# An antibody Fv against arylsulfate sulfotransferase

The starting design was an antibody Fv modelled against a largely helical surface of arylsulfate sulfotransferase from Stutzerimonas balearica. All structures and binding changes described here are computational predictions, not experimental observations.

Target sequence, possibly a single domain of the protein: MCNLYSSTDPSLYEHQTRSIRLQGAVTSVRLEREFWSILEEIAAGEGYGVPQFINQLYSEVILRRGEVGNLASLLRVVCTVYLTHGRQSARTLELLAMPARQRRGAASNAQA

Starting design: VH: QVQLQQSAAELARPGASVKMSCKASGYPFGFYSMHWIKQRPGQGLEWIGYISLINGDTEYNQKFRDKTTLTADKSSSTAYMQLSSLTSEDSAVYYCARQPPLLSSFKYWGQGTLVTVSA VL: QAVVTQESALTTSPGETVTLTCRSSTGAIADGHLVNWVQEKPDHLFTGLIGGTNNRLPGVPARFSGSLIGDKAALTITGAQTEDEAIYFCALEHKGIVVFGGGTKLTVL

A model of the two together, with the target as the first chain:
Amino acid sequence: MCNLYSSTDPSLYEHQTRSIRLQGAVTSVRLEREFWSILEEIAAGEGYGVPQFINQLYSEVILRRGEVGNLASLLRVVCTVYLTHGRQSARTLELLAMPARQRRGAASNAQA
Amino acid sequence: QVQLQQSAAELARPGASVKMSCKASGYPFGFYSMHWIKQRPGQGLEWIGYISLINGDTEYNQKFRDKTTLTADKSSSTAYMQLSSLTSEDSAVYYCARQPPLLSSFKYWGQGTLVTVSA
Amino acid sequence: QAVVTQESALTTSPGETVTLTCRSSTGAIADGHLVNWVQEKPDHLFTGLIGGTNNRLPGVPARFSGSLIGDKAALTITGAQTEDEAIYFCALEHKGIVVFGGGTKLTVL
Repeated sequence: MCNLYSSTDPSLYEHQTRSIRLQGAVTSVRLEREFWSILEEIAAGEGYGVPQFINQLYSEVILRRGEVGNLASLLRVVCTVYLTHGRQSARTLELLAMPARQRRGAASNAQA
Repeated sequence: QVQLQQSAAELARPGASVKMSCKASGYPFGFYSMHWIKQRPGQGLEWIGYISLINGDTEYNQKFRDKTTLTADKSSSTAYMQLSSLTSEDSAVYYCARQPPLLSSFKYWGQGTLVTVSA
Repeated sequence: QAVVTQESALTTSPGETVTLTCRSSTGAIADGHLVNWVQEKPDHLFTGLIGGTNNRLPGVPARFSGSLIGDKAALTITGAQTEDEAIYFCALEHKGIVVFGGGTKLTVL
């Protein structure tokens, strides 16, 4: 059973750096390739492209908290929340009941 | 195609309770929050509260805290609002509107449920 | 118990720029508040236009923009069109609590 985790396709955790303009400044964001794929899925669900989604998220975190500490970490946490509650809960709610326990303010976790 | 389909109009007596539904489709229901908004004839909008489908947390406008109960059933992708101890001031159209987590967006609204309270 | 105030009515003409404002009774909106703008057309047809104070939502025409002006939030329609005749609500969000304004009836003549 542990072999499943050690046999993960290396291309899924290869890093990909994208340049994104945030409030007039160009920022490089380096994430594992799988996280970029998840962000594309999240953004498409709102009708956004990934840069537009990241821009709105960034601006709202600034308005709520005054700063974004670590954007890459914030984005990874958003992807984790989505996988736990977004993608799975749409299908899981059709087939199985699932308790949802999730802390509000995912932006705070991204700063870690 | 995000859709929020609300339950049919309700006719009720003072002192009764009603429970209305908002069935969501076209998006991952458990990732979002559902807000509820009241509109009386010829008047603006009053925010009632929300339920987060991620963790089940609720927040209420203080005015409605003792009037309303917000619940949801993830397995049917349906949010519910119960109004108790009805009075004529509860006669209004009630809307559900979804909000994504971390983003402030009220893009998608249900069609409204009319509640009429008559003696 | 914030009260959110909007102009009750505004009139404009096709092609003109019009700005609707939203003010909070508790102070300047810039202090950790987020503003939504929502349009109501006849038969209770609601749709969001602006989220997060200045972010135009997907599919909303480019003539709509959100901003902060002084202590207030603003919705600007650059080049108003006859189909923009509607009621516009701002919703002020702070610490999970939402307060709607009274709405502005925009007439386009």

Residues are numbered sequentially along each chain, not by an antibody scheme. Binder residues carry the prefix VH or VL, and those without a prefix belong to the target.

CDR-H3 occupied the middle of the site, with VH L102 against target V78 and VH L103 against F53, Q56 and L57. Target E46 formed a salt bridge with VH R98, accepted a hydrogen bond from VH Y32 and touched VH P100, while E60 bonded to the backbone of VH S104. On one flank, VH P28, VH F31 and VH I54 together covered V81, Y82, H85 and G86. On the other, VL L34 lay against E60, L63 and R64, and VL E93 paired with R64. VL N55 met Q56 and S59, and VL P58 rested on G47 and Y48.

## The CDR-H3 tip and its surroundings

The VH L102R variant was predicted to be less able to bind than the starting design. Leucine had rested on target V78, whereas the arginine variant had no reliable placement. A charged group was probably a poor partner for this nonpolar surface.

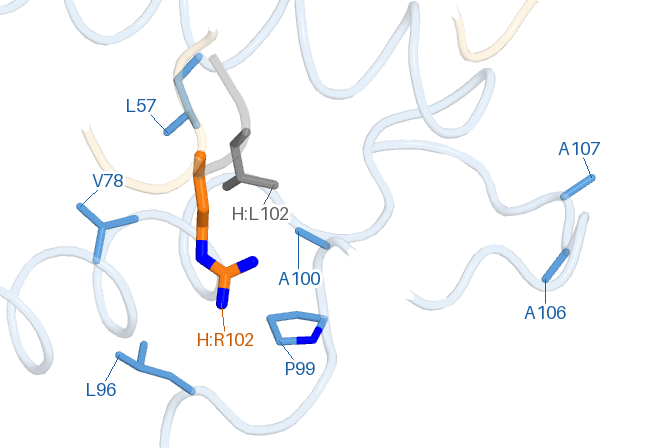
VH L102R near target L57 and V78, with the old side chain in gray, the new one in orange and target residues in blue. Here and below, any dashes link polar atoms that lie close in one sampled model; the description keeps to bonds found in a majority of the models.

The computed verdict on VH I54F + VH R98K + VL L34V + VL N55D was that it destabilized binding. No dependable complex emerged. Lysine may have paired less well with E46, and aspartate may have suited Q56 and S59 poorly, but neither effect could be separated from the altered packing at H85 and L63.

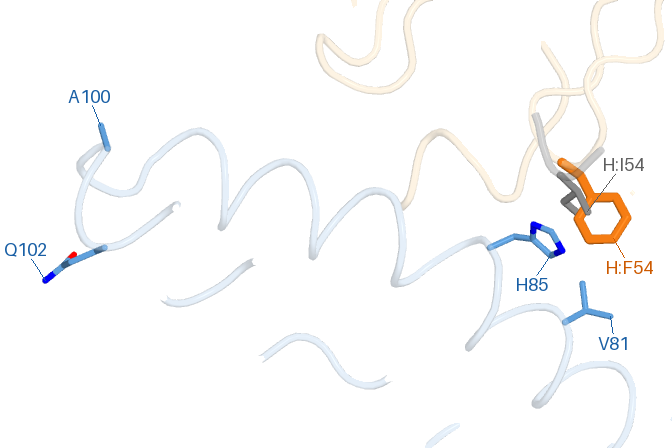
VH I54F beside target V81 and H85.

Carrying VH F31Y + VH Y32P + VH L102K + VL G96N, the binder was expected to attach far less firmly, so the starting design remained the current lead. The variant's position was uncertain. Proline removed the side chain that had bonded to E46, and lysine put a charge where leucine had met V78, both plausible costs.

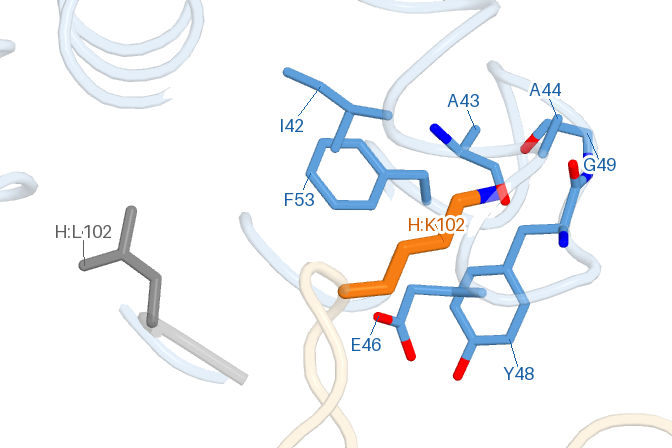
VH L102K overlaid on the earlier pose, with target I42, E46, Y48 and F53.

The VH L102F variant was predicted to gain affinity and became the current lead. Phenylalanine kept the contact with V78 and also reached V81. Because this edit stood alone, the gain belonged to it, probably because the larger ring covered more hydrophobic surface.

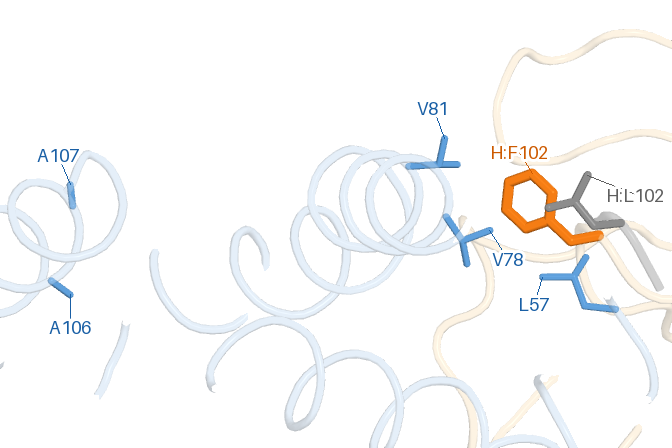
VH L102F with target L57, V78 and V81.

## CDR-H1 and the flanks of the site

The model suggested that VH P28T + VH F31Y + VL L34I + VL H94Y raised affinity further, and all four edits were carried forward. VH T28 stayed against G86 and added a hydrogen bond to its backbone, something proline could not donate. VH Y31 retained V81, Y82 and G86 and picked up H85. VL I34 kept the partners of the old leucine, and VL Y94, like the histidine before it, had no persistent contact. The CDR-H1 changes offered the simplest explanation, although the Fv also shifted and no edit was tested alone.

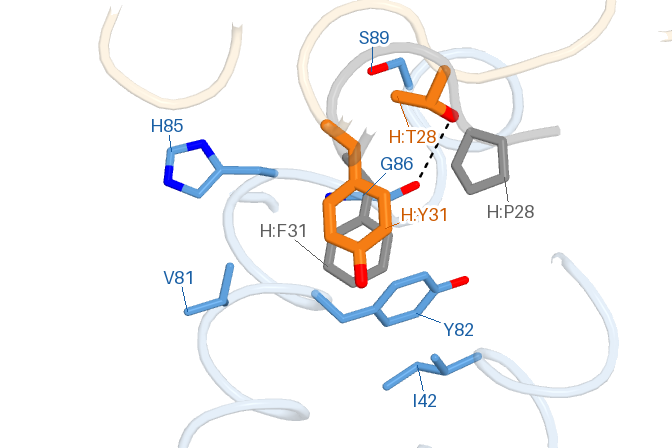
VH F31Y + VH P28T with target V81, Y82, H85 and G86.

VH G30M + VH I54R + VH P100G + VH F102Y was predicted to leave the binder much less able to bind than the current lead. It could not be placed with confidence. Glycine may have loosened CDR-H3 where proline had met E46, while tyrosine added a hydroxyl to the ring that had faced V78 and V81. The other two edits added bulk near H85.

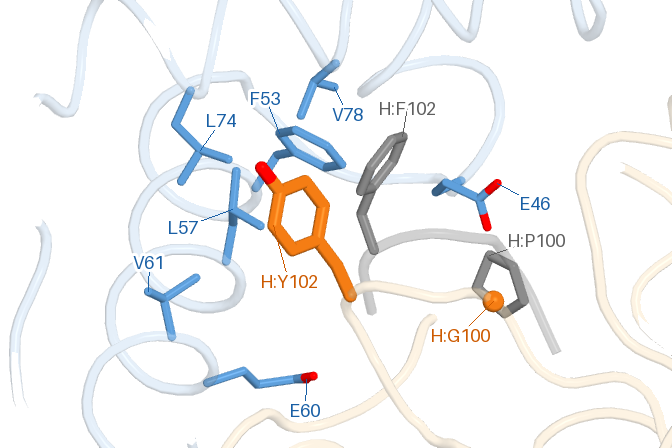
VH F102Y + VH P100G overlaid on the earlier pose, with target E46, F53, L57 and V78.

In the calculations, VH Y32R + VH I54L + VL R56P + VL P58V was strongly destabilizing for binding. The original residues had met E46, H85, Q52 (lightly) and the G47–Y48 loop, respectively. With no trustworthy structure the cause remained open, but offering arginine to acidic E46 evidently did not rescue this combination.

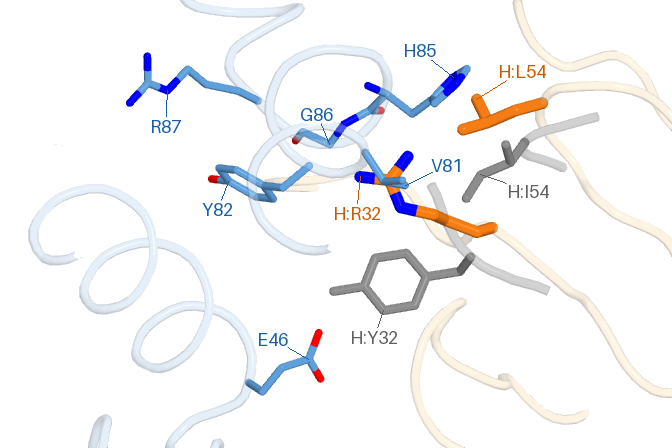
VH I54L + VH Y32R superimposed on the earlier pose, with target E46, Y82 and H85.

With VH Y31M + VH F102G + VL H33Q + VL I34L, the binder was expected to hold the target far less firmly. Lacking a side chain, VH G102 gave up V78 and V81 and only grazed L57 and E60. The Fv moved, VH M31 and VH T28 lost G86, and VH Y32 lost its hydrogen bond to E46. VL L34 kept its position's contacts, while VL Q33 lost a faint one with L63. Removing the central ring may have unsettled the whole interface.

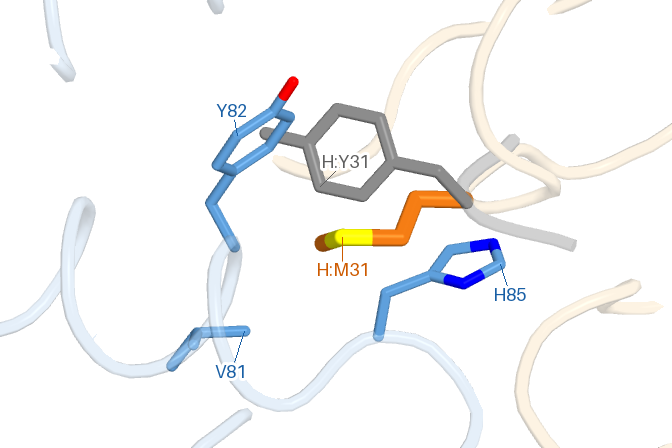
VH Y31M with target V81, Y82 and H85, the old binder laid onto the new pose.

## CDR-H3 and its polar border

The VH G56D + VH Q99M + VH L103M + VL I29V variant gained predicted affinity and became the current lead. Only VH 103 among these positions touched the target consistently. Its methionine kept Y48, F53 and Q56 and exchanged L57 for E46. Elsewhere, VH F102 reached F53 and VL N55 gained a hydrogen bond to Q56, although VH Y31 lost V81. The flexible, unbranched methionine may have let the loop settle better, but indirect help from the other edits could not be excluded.

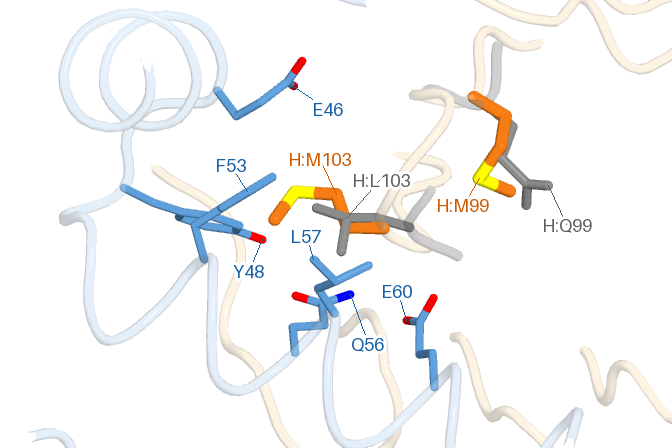
VH L103M + VH Q99M with target E46, Y48, F53, Q56 and L57.

The model put the affinity of VH Y31R + VH Y32W + VH S104N + VL N55P far below that of the current lead. No convincing arrangement was found. Besides removing the ring against Y82 and H85, these edits replaced residues that had hydrogen-bonded to E46, Q56 and E60, probably disturbing the polar border on several sides.

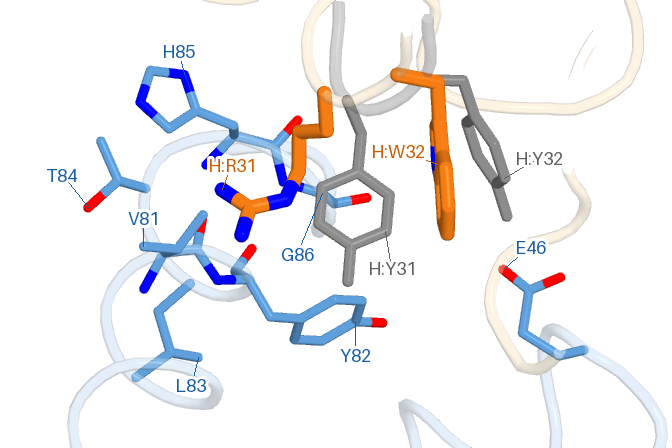
VH Y31R + VH Y32W overlaid on the earlier pose, with target E46, Y82, H85 and G86.

VL G96D was predicted to leave the binder about as able to bind as before, and was not retained. Neither glycine nor aspartate made lasting contact with the target, which likely explained why the added charge mattered little.

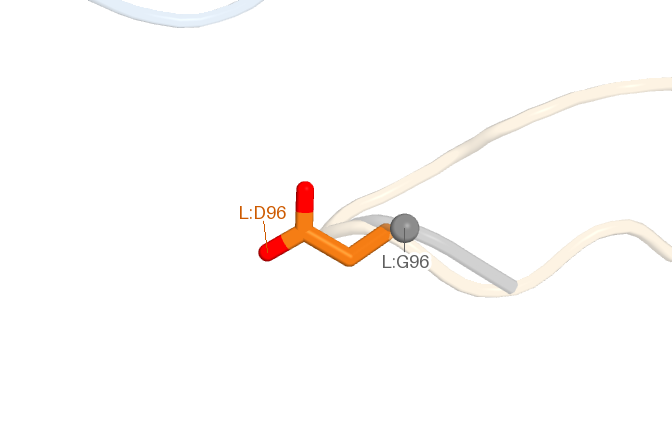
VL G96D, with no target residue near enough to be drawn.

## The patch at F53, V78 and V81

The computed effect of VH F102K was a large destabilization of binding. Phenylalanine had contacted F53, V78 and V81, and with lysine there was no credible binding geometry. As with the earlier arginine, a long charged side chain seemed unable to substitute for a hydrophobic one.

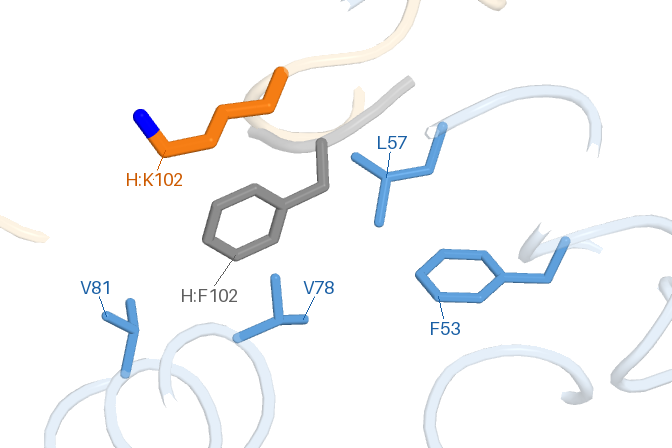
VH F102K with target F53, L57, V78 and V81.

Carrying VH F102S, the binder was expected to attach much less firmly. Serine still touched F53 but reached neither valine. VH M103 also lost E46, and VH S104 lost its backbone hydrogen bond to Q56. Avoiding charge was therefore insufficient: the ring apparently both filled the patch and positioned its neighbours.

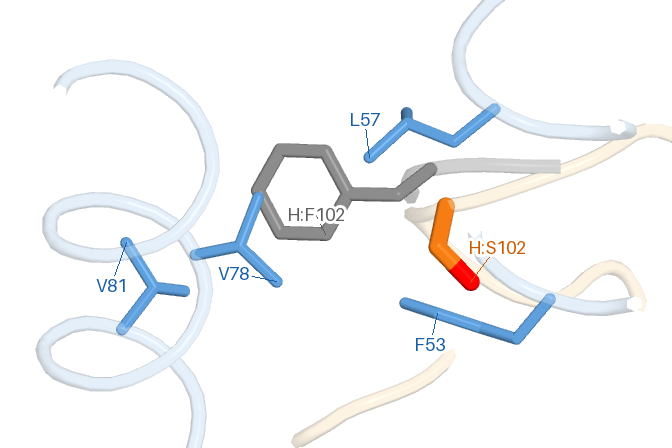
VH F102S with target F53, L57, V78 and V81.

The VH F102H + VH M103L + VL I34L + VL L57G variant was predicted to lose a great deal of affinity. Histidine kept F53 but left the valines for E46 and a hydrogen bond with Q56, suggesting that a polar ring favored different partners. VH L103 retained only Q56, VL L34 lost R64, and VH S104 lost its side-chain bond to E60. VL 57 brushed Y48 both before and after.

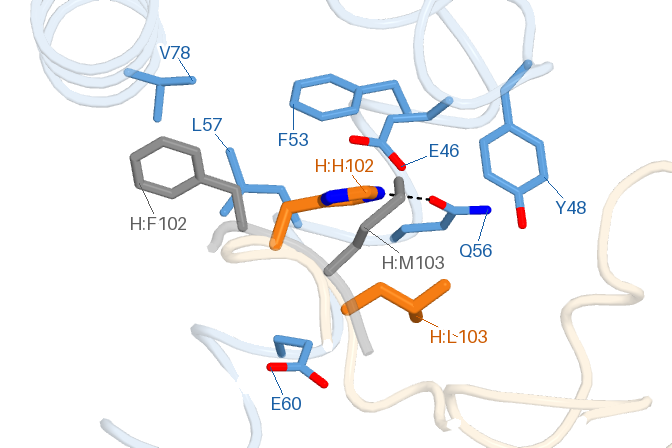
VH F102H + VH M103L with target E46, F53, Q56 and V78.

## Around E46, Q56 and E60

The model suggested that VH Y31W + VH R98H + VH S104K + VL G51D left affinity much lower than before. The complex was too uncertain to interpret directly. Histidine, shorter than arginine and usually neutral, would be unlikely to preserve the salt bridge to E46, and lysine may have crowded the place where serine had bonded to Q56 and E60.

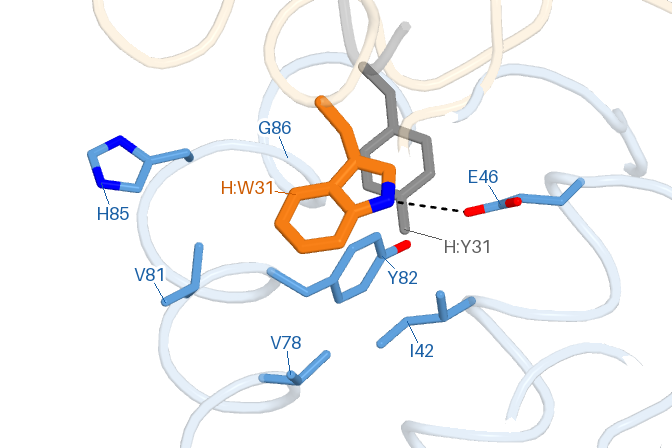
VH Y31W with target V81, Y82, H85 and G86.

VH Y32D + VH S104K + VL I34D + VL N55Q was computed to be severely destabilizing for binding. It yielded no reliable placement. The aspartates replaced residues that had lain against E46 and E60, making charge repulsion a reasonable suspect. The longer lysine and glutamine may also have disrupted bonding to Q56.

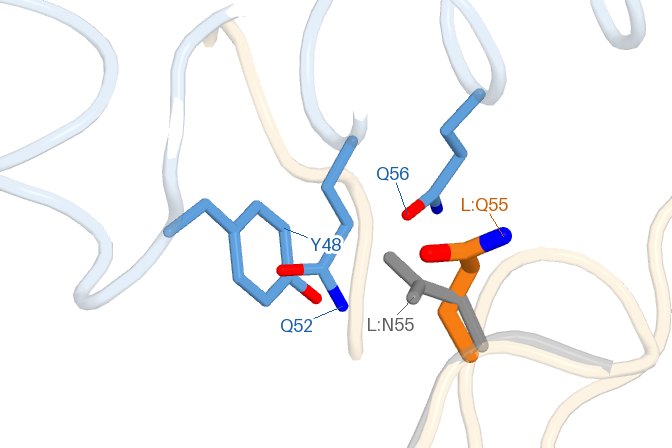
VL N55Q superimposed on the earlier pose, with target Y48, Q52 and Q56.

With VH F102V + VH M103R + VL H33M + VL I34R, predicted attachment was far weaker. Its geometry was unresolved. Valine may have been too short to span F53, V78 and V81, while the arginines introduced charge where nonpolar side chains had met F53 and L63, the latter next to positively charged R64.

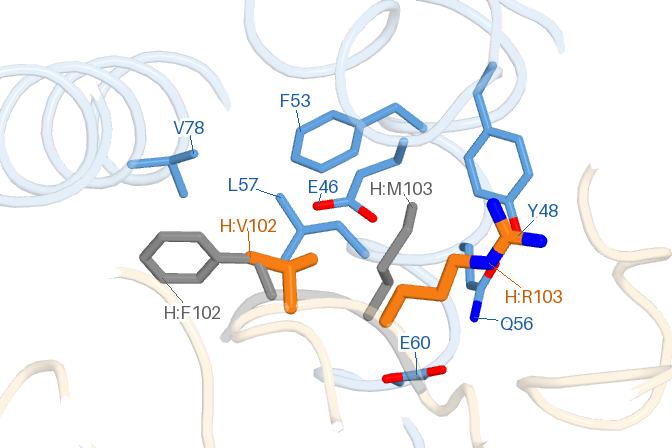
VH M103R + VH F102V overlaid on the earlier pose, with target Y48, F53, Q56 and V78.

The VH K107R variant was expected to keep roughly the affinity of the current lead, and was not adopted. Lysine had made no sustained contact, and arginine only skimmed E46. Conserving the charge at this peripheral position apparently changed little.

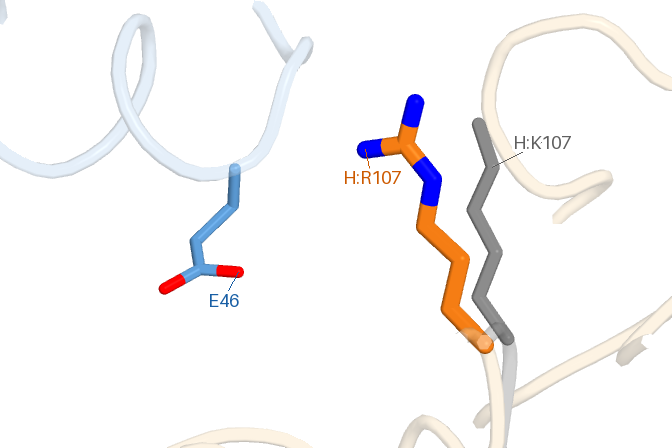
VH K107R beside target E46.

## The interface as a whole

The best design carried VH P28T + VH F31Y + VH G56D + VH Q99M + VH L102F + VH L103M + VL I29V + VL L34I + VL H94Y. It was predicted to bind far better than the starting design, and its interface was modelled with confidence.

Final design: VH: QVQLQQSAAELARPGASVKMSCKASGYTFGYYSMHWIKQRPGQGLEWIGYISLINDDTEYNQKFRDKTTLTADKSSSTAYMQLSSLTSEDSAVYYCARMPPFMSSFKYWGQGTLVTVSA VL: QAVVTQESALTTSPGETVTLTCRSSTGAVADGHIVNWVQEKPDHLFTGLIGGTNNRLPGVPARFSGSLIGDKAALTITGAQTEDEAIYFCALEYKGIVVFGGGTKLTVL

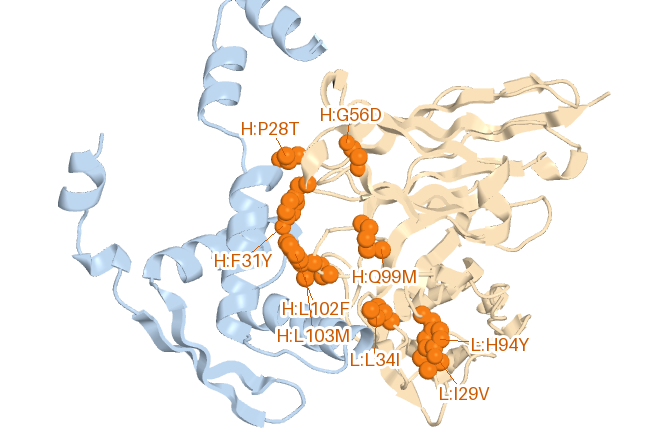
The whole final complex, with the target in pale blue, the binder in pale orange and side chains that differ from the start as orange spheres.

The predictions most clearly favored a large nonpolar ring at VH 102, against target F53, V78 and V81. Single edits there showed phenylalanine improving on leucine, while arginine, lysine and serine were costly. Support for methionine at VH 103, threonine at VH 28, tyrosine at VH 31 and isoleucine at VL 34 was less direct, because each arrived with other edits.

Around that core, the favored designs kept VH Y32 and VH R98 on E46, the small polar VH S104 and VL N55 along Q56 and E60, and VL E93 opposite R64. Nonpolar VH I54, VH P100 and VL P58 completed the packing. The predictions argued against charged or small side chains at VH 102 and, on the weaker evidence of combined edits, against replacing the polar partners or setting acidic residues opposite E46 and E60.